A binder for this hemerythrin-like domain-containing protein from Gammaproteobacteria faces a helical surface where aromatic and aliphatic side chains lie among lysines and an arginine. It has to cover the greasy patch while leaving those charges either solvated or paired. All structures and binding outcomes here are computed predictions, not measurements.

Target sequence: MTYDPVQWNPSFEIGLQVIDKEHEGLLVRLNALIELLAADAPPADWLPELDRLITEVADHFAHEEQIMDNIAYPGYMAHRQQHQHLLQEVAQFRDKIAAENTMEDTLSTVRFLKFWVLKHMVQEDSKIGQHIKRGLPADTQ

Starting minibinder, 82 residues: MSKKEKVSKKEVEETLELAKELLEKYKDNENLAKMLQLFIEMLEDIRANDELQSKIDKDFFENMLNDILEEAKEVEKKKAKQ

Predicted starting complex, target first:
């Protein structure tokens, strides 16, 4: 028996519409992939979805980093280091799948990635949105 | 069920205690331990930061805990099959 997975909720929004849409899309893909893996779907069904997820995470991080650079965000280096660390772990995980072809670690790894993304979104990405709001006139918010 | 209900300081403290107990129990499971360490970091931030606490509703909190518990169930299931 499983509970309903985390769904997109407006409280997750950081106030940047494009980034908020990307966060929503990542959560949807993460939940769908977890469902496939928990149901013991064959690699032909979930491996392409995992590869797309990895690409989308990397693209999303690059987009956030461009925004942070464009606004001279003071936390840029620390935030980027978190992105680099996760992508390195994901790359190592992807190498493990290619070498060992095992599903055992895949579900656990995707659950970890979902948890990481949710935490990062709430704690770190929201600070970018707050920084931008502080730079705007009060009547534009 | 209201999305606007906020997590209380008591709930944060109780959940932090639970997460630390779970981390000790599952410290040898790499992914579960990492999830728990991240959750503890978030809980400690929420405890120390009233602004962050005001942004997090109960549903978000409970869902993150449920993700941890689902992973723990899978770990226990694998142990039972071995």
């Amino acid at each position: 028996m499983t509970y309903d997975p985390v769904q997109w909720n407006p409280s997750f929004e950081i106030g940047l519409q494009v980034i908020d849409k990307e966060h929503e899309g990542l959560l949807v893909r993460l939940n769908a992939l977890i469902e496939l893996l928990a149901a013991d779907a064959p690699p032909a069904d979930w491996l392409p979805e995992l590869d797309r997820l990895i690409t989308e995470v990397a693209d999303h991080f690059a987009h956030e980093e461009q925004i942070m650079d464009n606004i001279a965000y003071p936390g840029y280096m620390a935030h980027r280091q978190q992105h680099q660390h996760l992508l390195q772990e994901v790359a190592q995980f992807r190498d493990k799948i290619a070498a060992e072809n095992t599903m055992e670690d895949t579900l656990s790894t995707v659950r970890f990635l979902k948890f990481w993304v949710l935490k990062h979104m709430v704690q770190e990405d929201s600070k970018i949105g707050q920084h931008i709001k502080r730079g705007l006139p009060a009547d534009t918010q | 069920m209201s999305k606007k209900e906020k997590v209380s300081k008591k709930e944060v403290e109780e959940t932090l205690e639970l997460a630390k107990e779970l981390l000790e129990k599952y410290k040898d499971n790499e992914n579960l331990a990492k999830m728990l360490q991240l959750f503890i970091e978030m809980l400690e931030d929420i405890r120390a930061n009233d602004e962050l606490q005001s942004k997090i509703d109960k549903d978000f909190f409970e869902n993150m805990l449920n993700d941890i518990l689902e992973e723990a169930k899978e770990v226990e299931k694998k142990k039972a099959k071995q």

The binder docks mainly through helices 2 and 4. Its Met35, Leu38, Phe39, Met64 and Ile68 gather around target Phe115, while its Glu41, Asp67 and Glu71 pair with target Lys119, Lys114 and Arg111, respectively. Each variant is made from the best design so far, called the parent.

## Variant 1: K34P and M35Q

With K34P and M35Q in helix 2, the design ranks far lower, and the parent stays. Binder Lys34 had paired with target Glu89 and leaned on Phe112, while Met35 covered target Phe112 and Phe115. The variant has no reliable docking geometry. Proline could disrupt the helix and glutamine could be too polar for the aromatic patch, but this pair cannot separate the two effects.

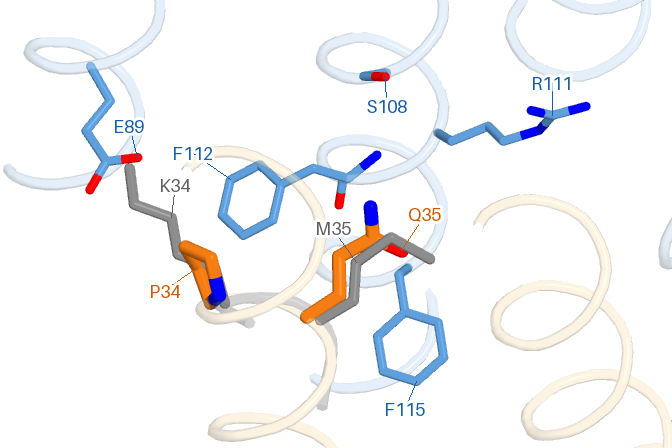
M35Q and K34P laid onto the parent's pose near target Glu89, Phe112 and Phe115, with old side chains gray, new ones orange and target residues blue. Here and below, any dashes link polar atoms that lie close in one sampled model; the text goes by what most predictions agree on, which may be fewer bonds.

## Variant 2: N31S and F60Y

N31S in helix 2 and F60Y in helix 4 are predicted to destabilize the complex greatly, and are dropped. In the parent, Asn31 hydrogen-bonds to target Thr109, and Phe60 lies against target Phe12, Leu118 and Val122. Serine may fall short of its partner, or the tyrosine hydroxyl may be unwelcome among nonpolar neighbors; the variant's placement is too uncertain to tell.

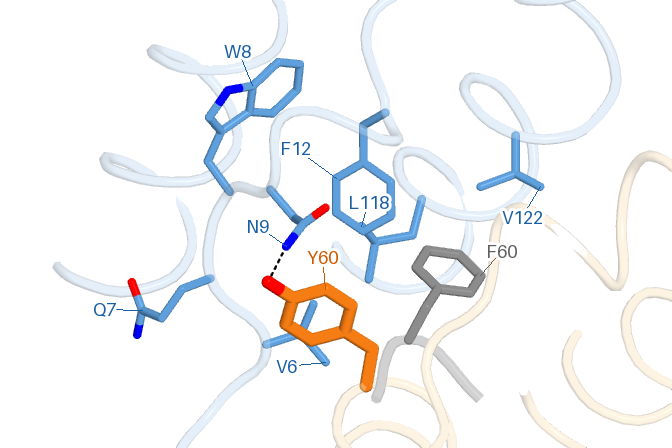
F60Y beside target Phe12, Leu118 and Val122.

## Variant 3: L52Y, F60I and M64F

Combining L52Y in helix 3 with F60I and M64F in helix 4 leaves the ranking about level, so none is kept. Binder Tyr52 gains a hydrogen bond to the backbone of target Gln123. The smaller Ile60 retains only target Phe12, while binder Phe64 picks up target Leu118. Gains and losses may cancel.

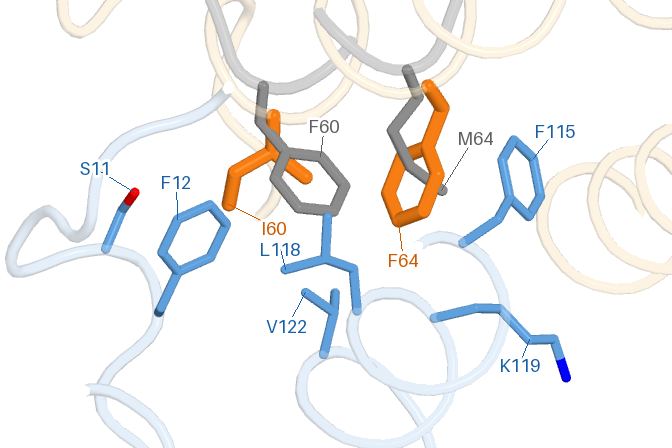
M64F and F60I among target Phe12, Phe115, Leu118 and Lys119.

## Variant 4: E41Q and E71Q

E41Q in helix 2 and E71Q in helix 4 rank about the same as the parent, which stays. Both salt bridges go, but binder Gln41 hydrogen-bonds to target Lys119, and Gln71 still rests against target Ser108 and Arg111. Glutamine preserves glutamate's length and much of its polarity, which apparently suffices here.

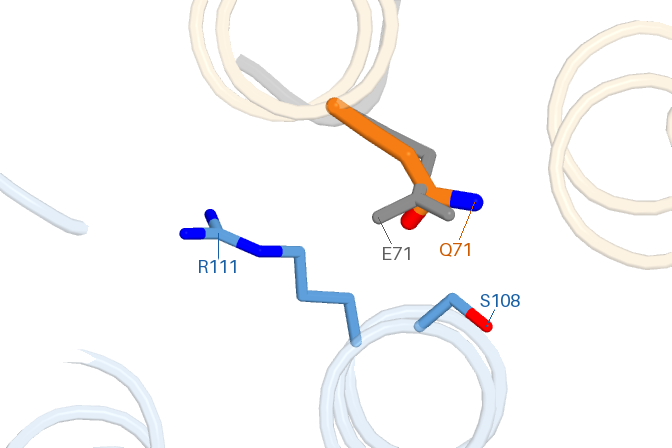
E71Q next to target Ser108 and Arg111.

## Variant 5: M35Q, M42F and E71D

The variant carrying M35Q, M42F and E71D ranks worse and is set aside. It puts an amide against target Phe112 and Phe115, brings a rigid ring to where binder Met42 met target Lys119 and Gln123, and shortens the acid that reached target Arg111. Any of these could cost something, and there is no trustworthy pose to help choose among them.

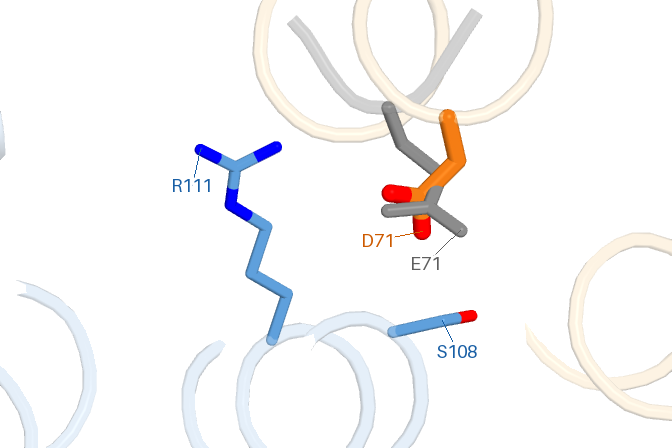
E71D with target Ser108 and Arg111.

## Variant 6: L38M

L38M in helix 2 is predicted to stabilize the complex and is carried forward. Methionine touches the same target residues as leucine did: Phe112, Phe115, Trp116 and Lys119. The binder shifts, however, with its Met42 trading target Gln123 for Val122, and its Phe60 and Met64 leaving target Val122 and Lys119, respectively. A flexible, unbranched side chain may let the helix settle more comfortably over the rings.

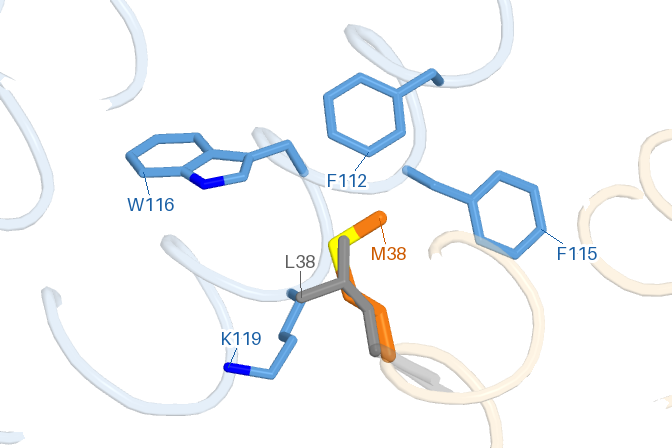
L38M against target Phe112, Phe115, Trp116 and Lys119.

## Variant 7: I56T and I68M

I56T in the loop before helix 4, together with I68M in that helix, is expected to give a weaker binder, and neither is retained. Position 56 has no persistent contact before or after, and Met68 meets target Phe115 as isoleucine did. Elsewhere, binder Met42 and Leu52 lose target Val122, so the cost may come indirectly through altered packing.

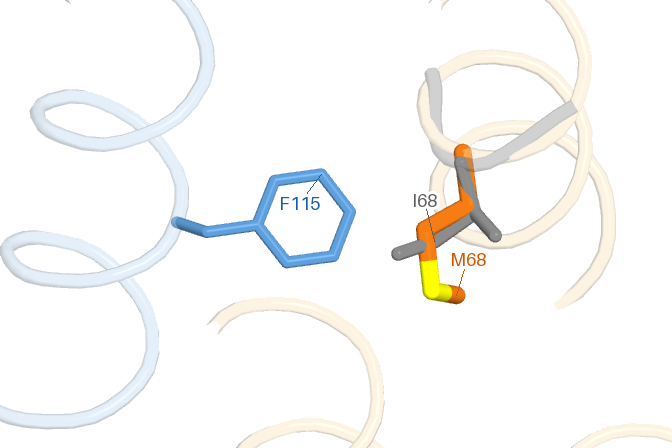
I68M beside target Phe115.

## Variant 8: M35Q

On its own, M35Q ranks far worse, and methionine stays. In the parent it lies across target Arg111, Phe112 and Phe115; with glutamine, no convincing complex emerges. The two side chains are similar in size, so the likely penalty is burying an amide without hydrogen-bond partners. This substitution may well have contributed to the losses in variants 1 and 5.

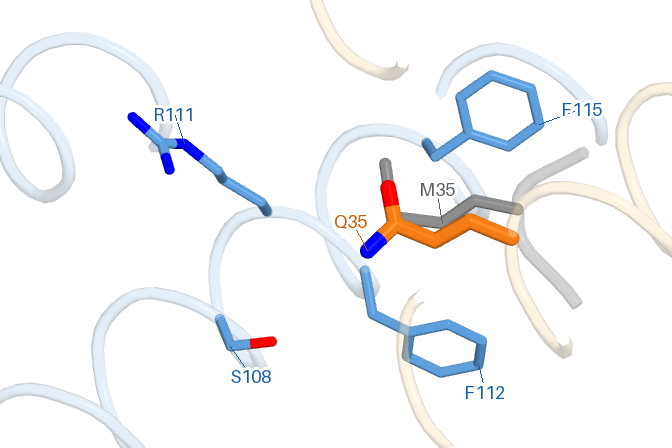
M35Q near target Arg111, Phe112 and Phe115.

## Variant 9: E62I

E62I in helix 4 makes essentially no difference to the ranking and is not adopted. Neither side chain engages the target consistently, which probably explains why exchanging a charge for a hydrocarbon matters so little. Binder Asp45 gains some packing against target Gln123, without evident benefit.

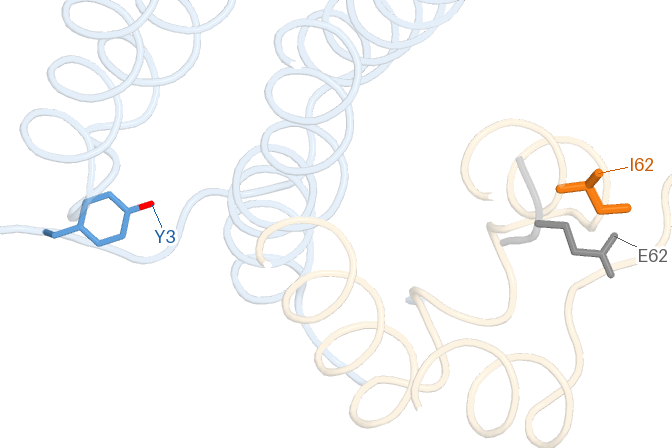
E62I with target Tyr3.

## Variant 10: E41Q and D45N

With E41Q and D45N in helix 2, the design ranks alongside the parent and does not replace it. Binder Gln41 remains against target Lys119 without the salt bridge, and Asn45 only grazes target Gln123, to which aspartate had hydrogen-bonded. These polar links seem to contribute little, perhaps because water satisfies the same groups nearly as well.

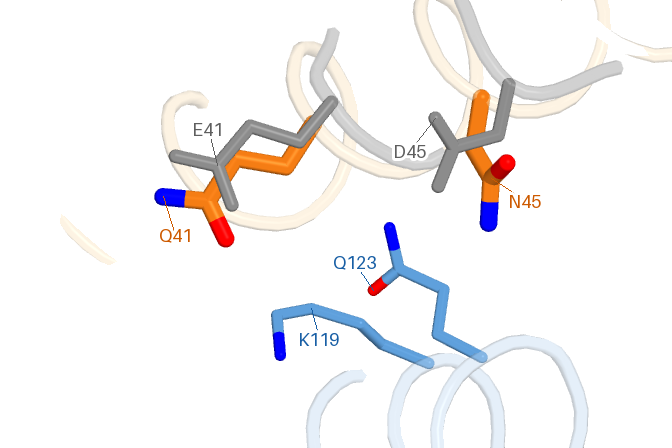
E41Q and D45N opposite target Lys119 and Gln123.

## Variant 11: E74D

E74D in helix 4 ranks higher and joins L38M in the parent. Glutamate had only brushed target Arg111, whereas aspartate forms a salt bridge with it. The charge is unchanged, so the gain is probably geometric: the shorter side chain appears to present its carboxylate where the arginine can use it, with less flexibility to give up.

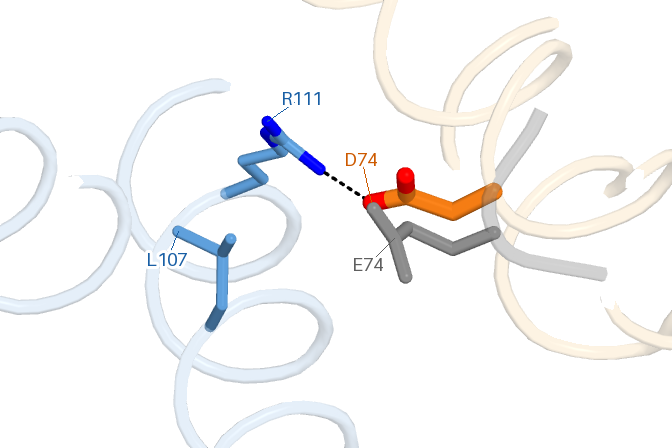
E74D near target Leu107 and Arg111.

## Variant 12: M38F, K55A and M64Y

Together, M38F, K55A and M64Y are expected to make a much weaker binder, and all are discarded. Binder Met38 and Met64 both bear on target Phe115, while Lys55 in helix 3 makes only glancing contact with target Asp125. Two added rings might crowd the center of the interface, but the variant cannot be placed reliably, and no single substitution can be blamed.

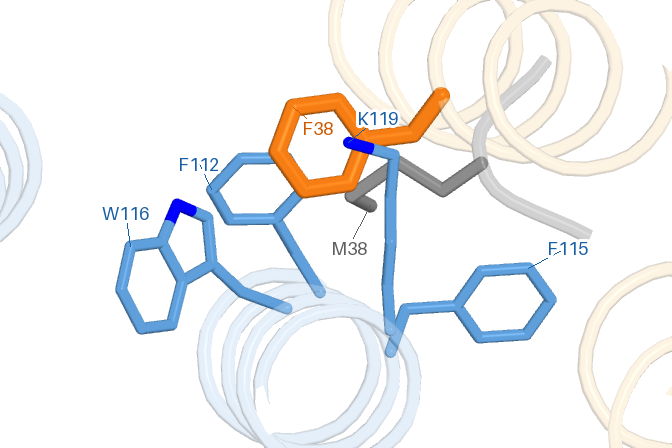
M38F among target Phe112, Phe115, Trp116 and Lys119.

## Variant 13: D45A and F60L

D45A and F60L are predicted to stabilize the complex, and both enter the parent. Binder Ala45 replaces a hydrogen bond to target Gln123 with simple packing, and Leu60 keeps target Leu118 while giving up target Leu27. Binder Glu41 also gains a backbone hydrogen bond with target Gln123, and Ile46 reaches target Val122. Smaller side chains may allow a closer fit at this end, though the credit cannot be divided.

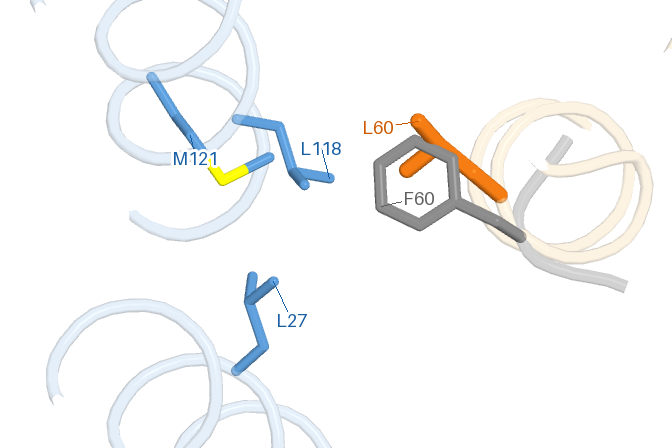
F60L with target Leu27, Leu118 and Met121.

## Variant 14: M35I, M42I and K78R

The combination of M35I, M42I and K78R ranks better and becomes the parent. In helix 2, Ile35 keeps target Arg111, Phe112 and Phe115, while Ile42 holds target Lys119 and exchanges Val122 for Leu118. In helix 4, Arg78 loses lysine's salt bridge to target Glu104, and the recent contacts gained by binder Glu41 and Ile46 also disappear. The stiffer isoleucines may pack more efficiently, but the contacts alone do not explain the gain.

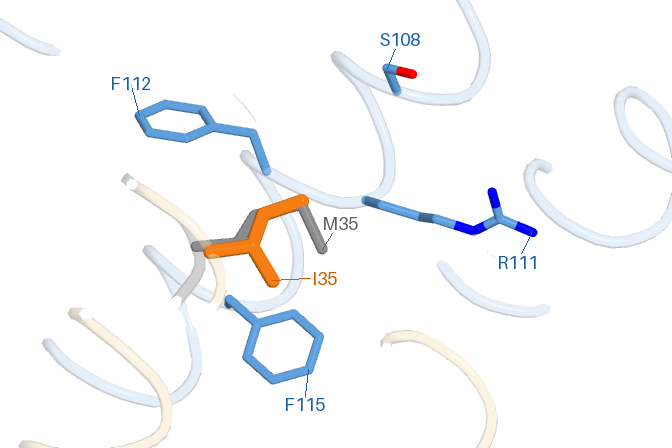
M35I against target Arg111, Phe112 and Phe115.

## Variant 15: E21K

E21K in helix 1 leaves the predicted stability about where it was, and the parent is retained. Neither glutamate nor lysine makes lasting contact with the target, so the charge reversal is presumably too remote to matter.

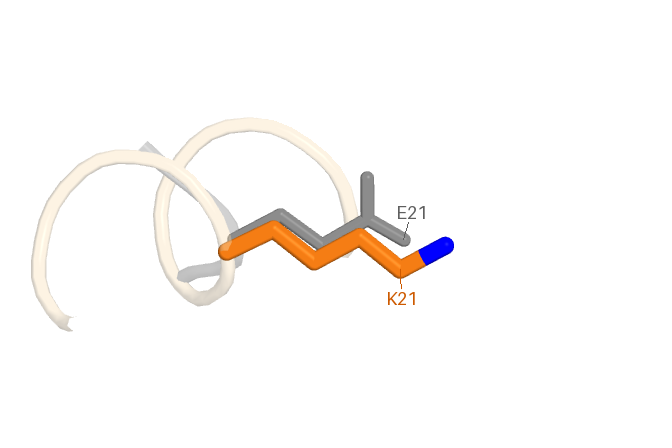
E21K, with no target residue near enough to be drawn.

## Variant 16: D67Y

D67Y in helix 4 is predicted to destabilize the complex severely, so aspartate stays. Binder Asp67 pairs with target Lys114 and tucks against Phe115. Tyrosine removes the charge and adds a large ring, and the binder no longer finds a well-defined position. Lost pairing, crowding or both could be responsible.

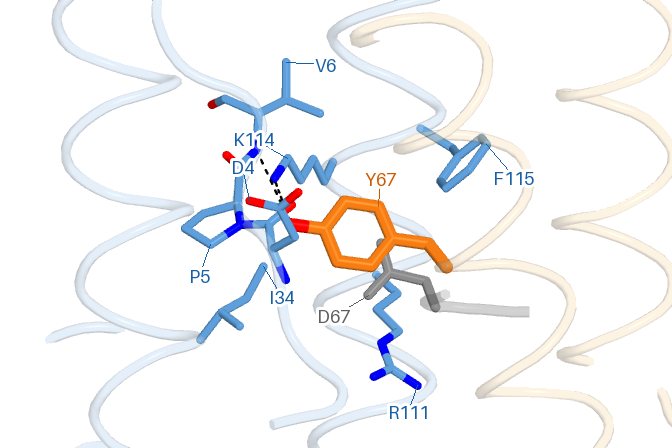
D67Y near target Arg111, Lys114 and Phe115.

## Variant 17: M38Y

M38Y ranks about level with the parent and is not carried forward. Tyrosine contacts target Phe112, Phe115, Trp116 and Lys119, just as methionine does. This helix 2 position can evidently accommodate a ring, which cautions against attributing the loss in variant 12 to M38F alone.

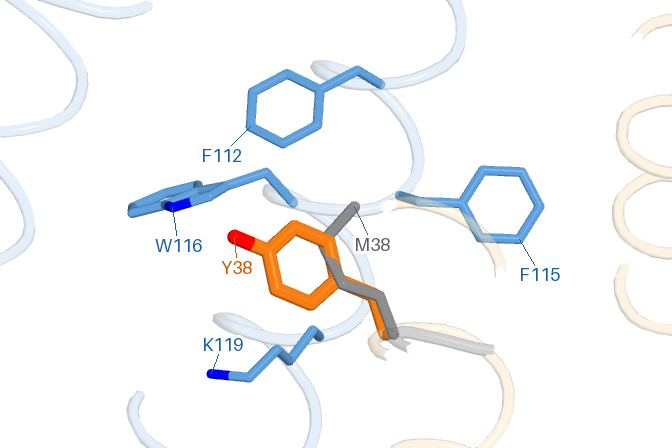
M38Y beside target Phe112, Phe115, Trp116 and Lys119.

## The final design and what the target wants

The best design is variant 14, which carries M35I, L38M, M42I, D45A, F60L, E74D and K78R and ranks far higher than the start.

Final sequence: MSKKEKVSKKEVEETLELAKELLEKYKDNENLAKILQMFIEILEAIRANDELQSKIDKDLFENMLNDILEEAKDVEKRKAKQ

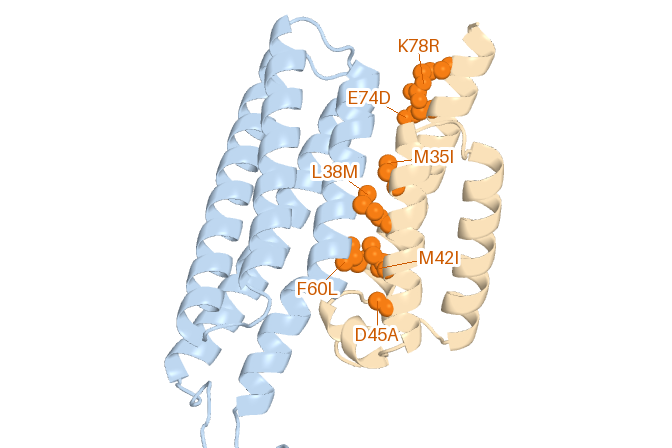
The whole final complex, with the target pale blue, the binder pale orange and side chains that differ from the start as orange spheres.

The predictions favor a hydrophobic cradle around target Phe115, built from binder positions 35, 38, 39, 64 and 68 and extending over target Phe112 and Trp116. Position 35 does well with methionine or isoleucine and poorly with glutamine. At 38, methionine outranks leucine, and tyrosine is tolerated. Beside this core, aliphatic side chains at binder positions 42 and 60 cover target Leu118, although Ile42 and Leu60 each arrived with other substitutions.

Along helix 4, the favored partners for the target's positive charges are short acids: Asp67 for Lys114 and Asp74 for Arg111. The charges at binder positions 41, 45 and 71 appear dispensable in the backgrounds tried, and substitutions at the noncontacting positions 21 and 62 change little. The clearest things to avoid are a polar amide at 35 and a bulky neutral ring at 67. Proline within helix 2 and several added rings in the core are also suspect, though that evidence comes only from combined substitutions.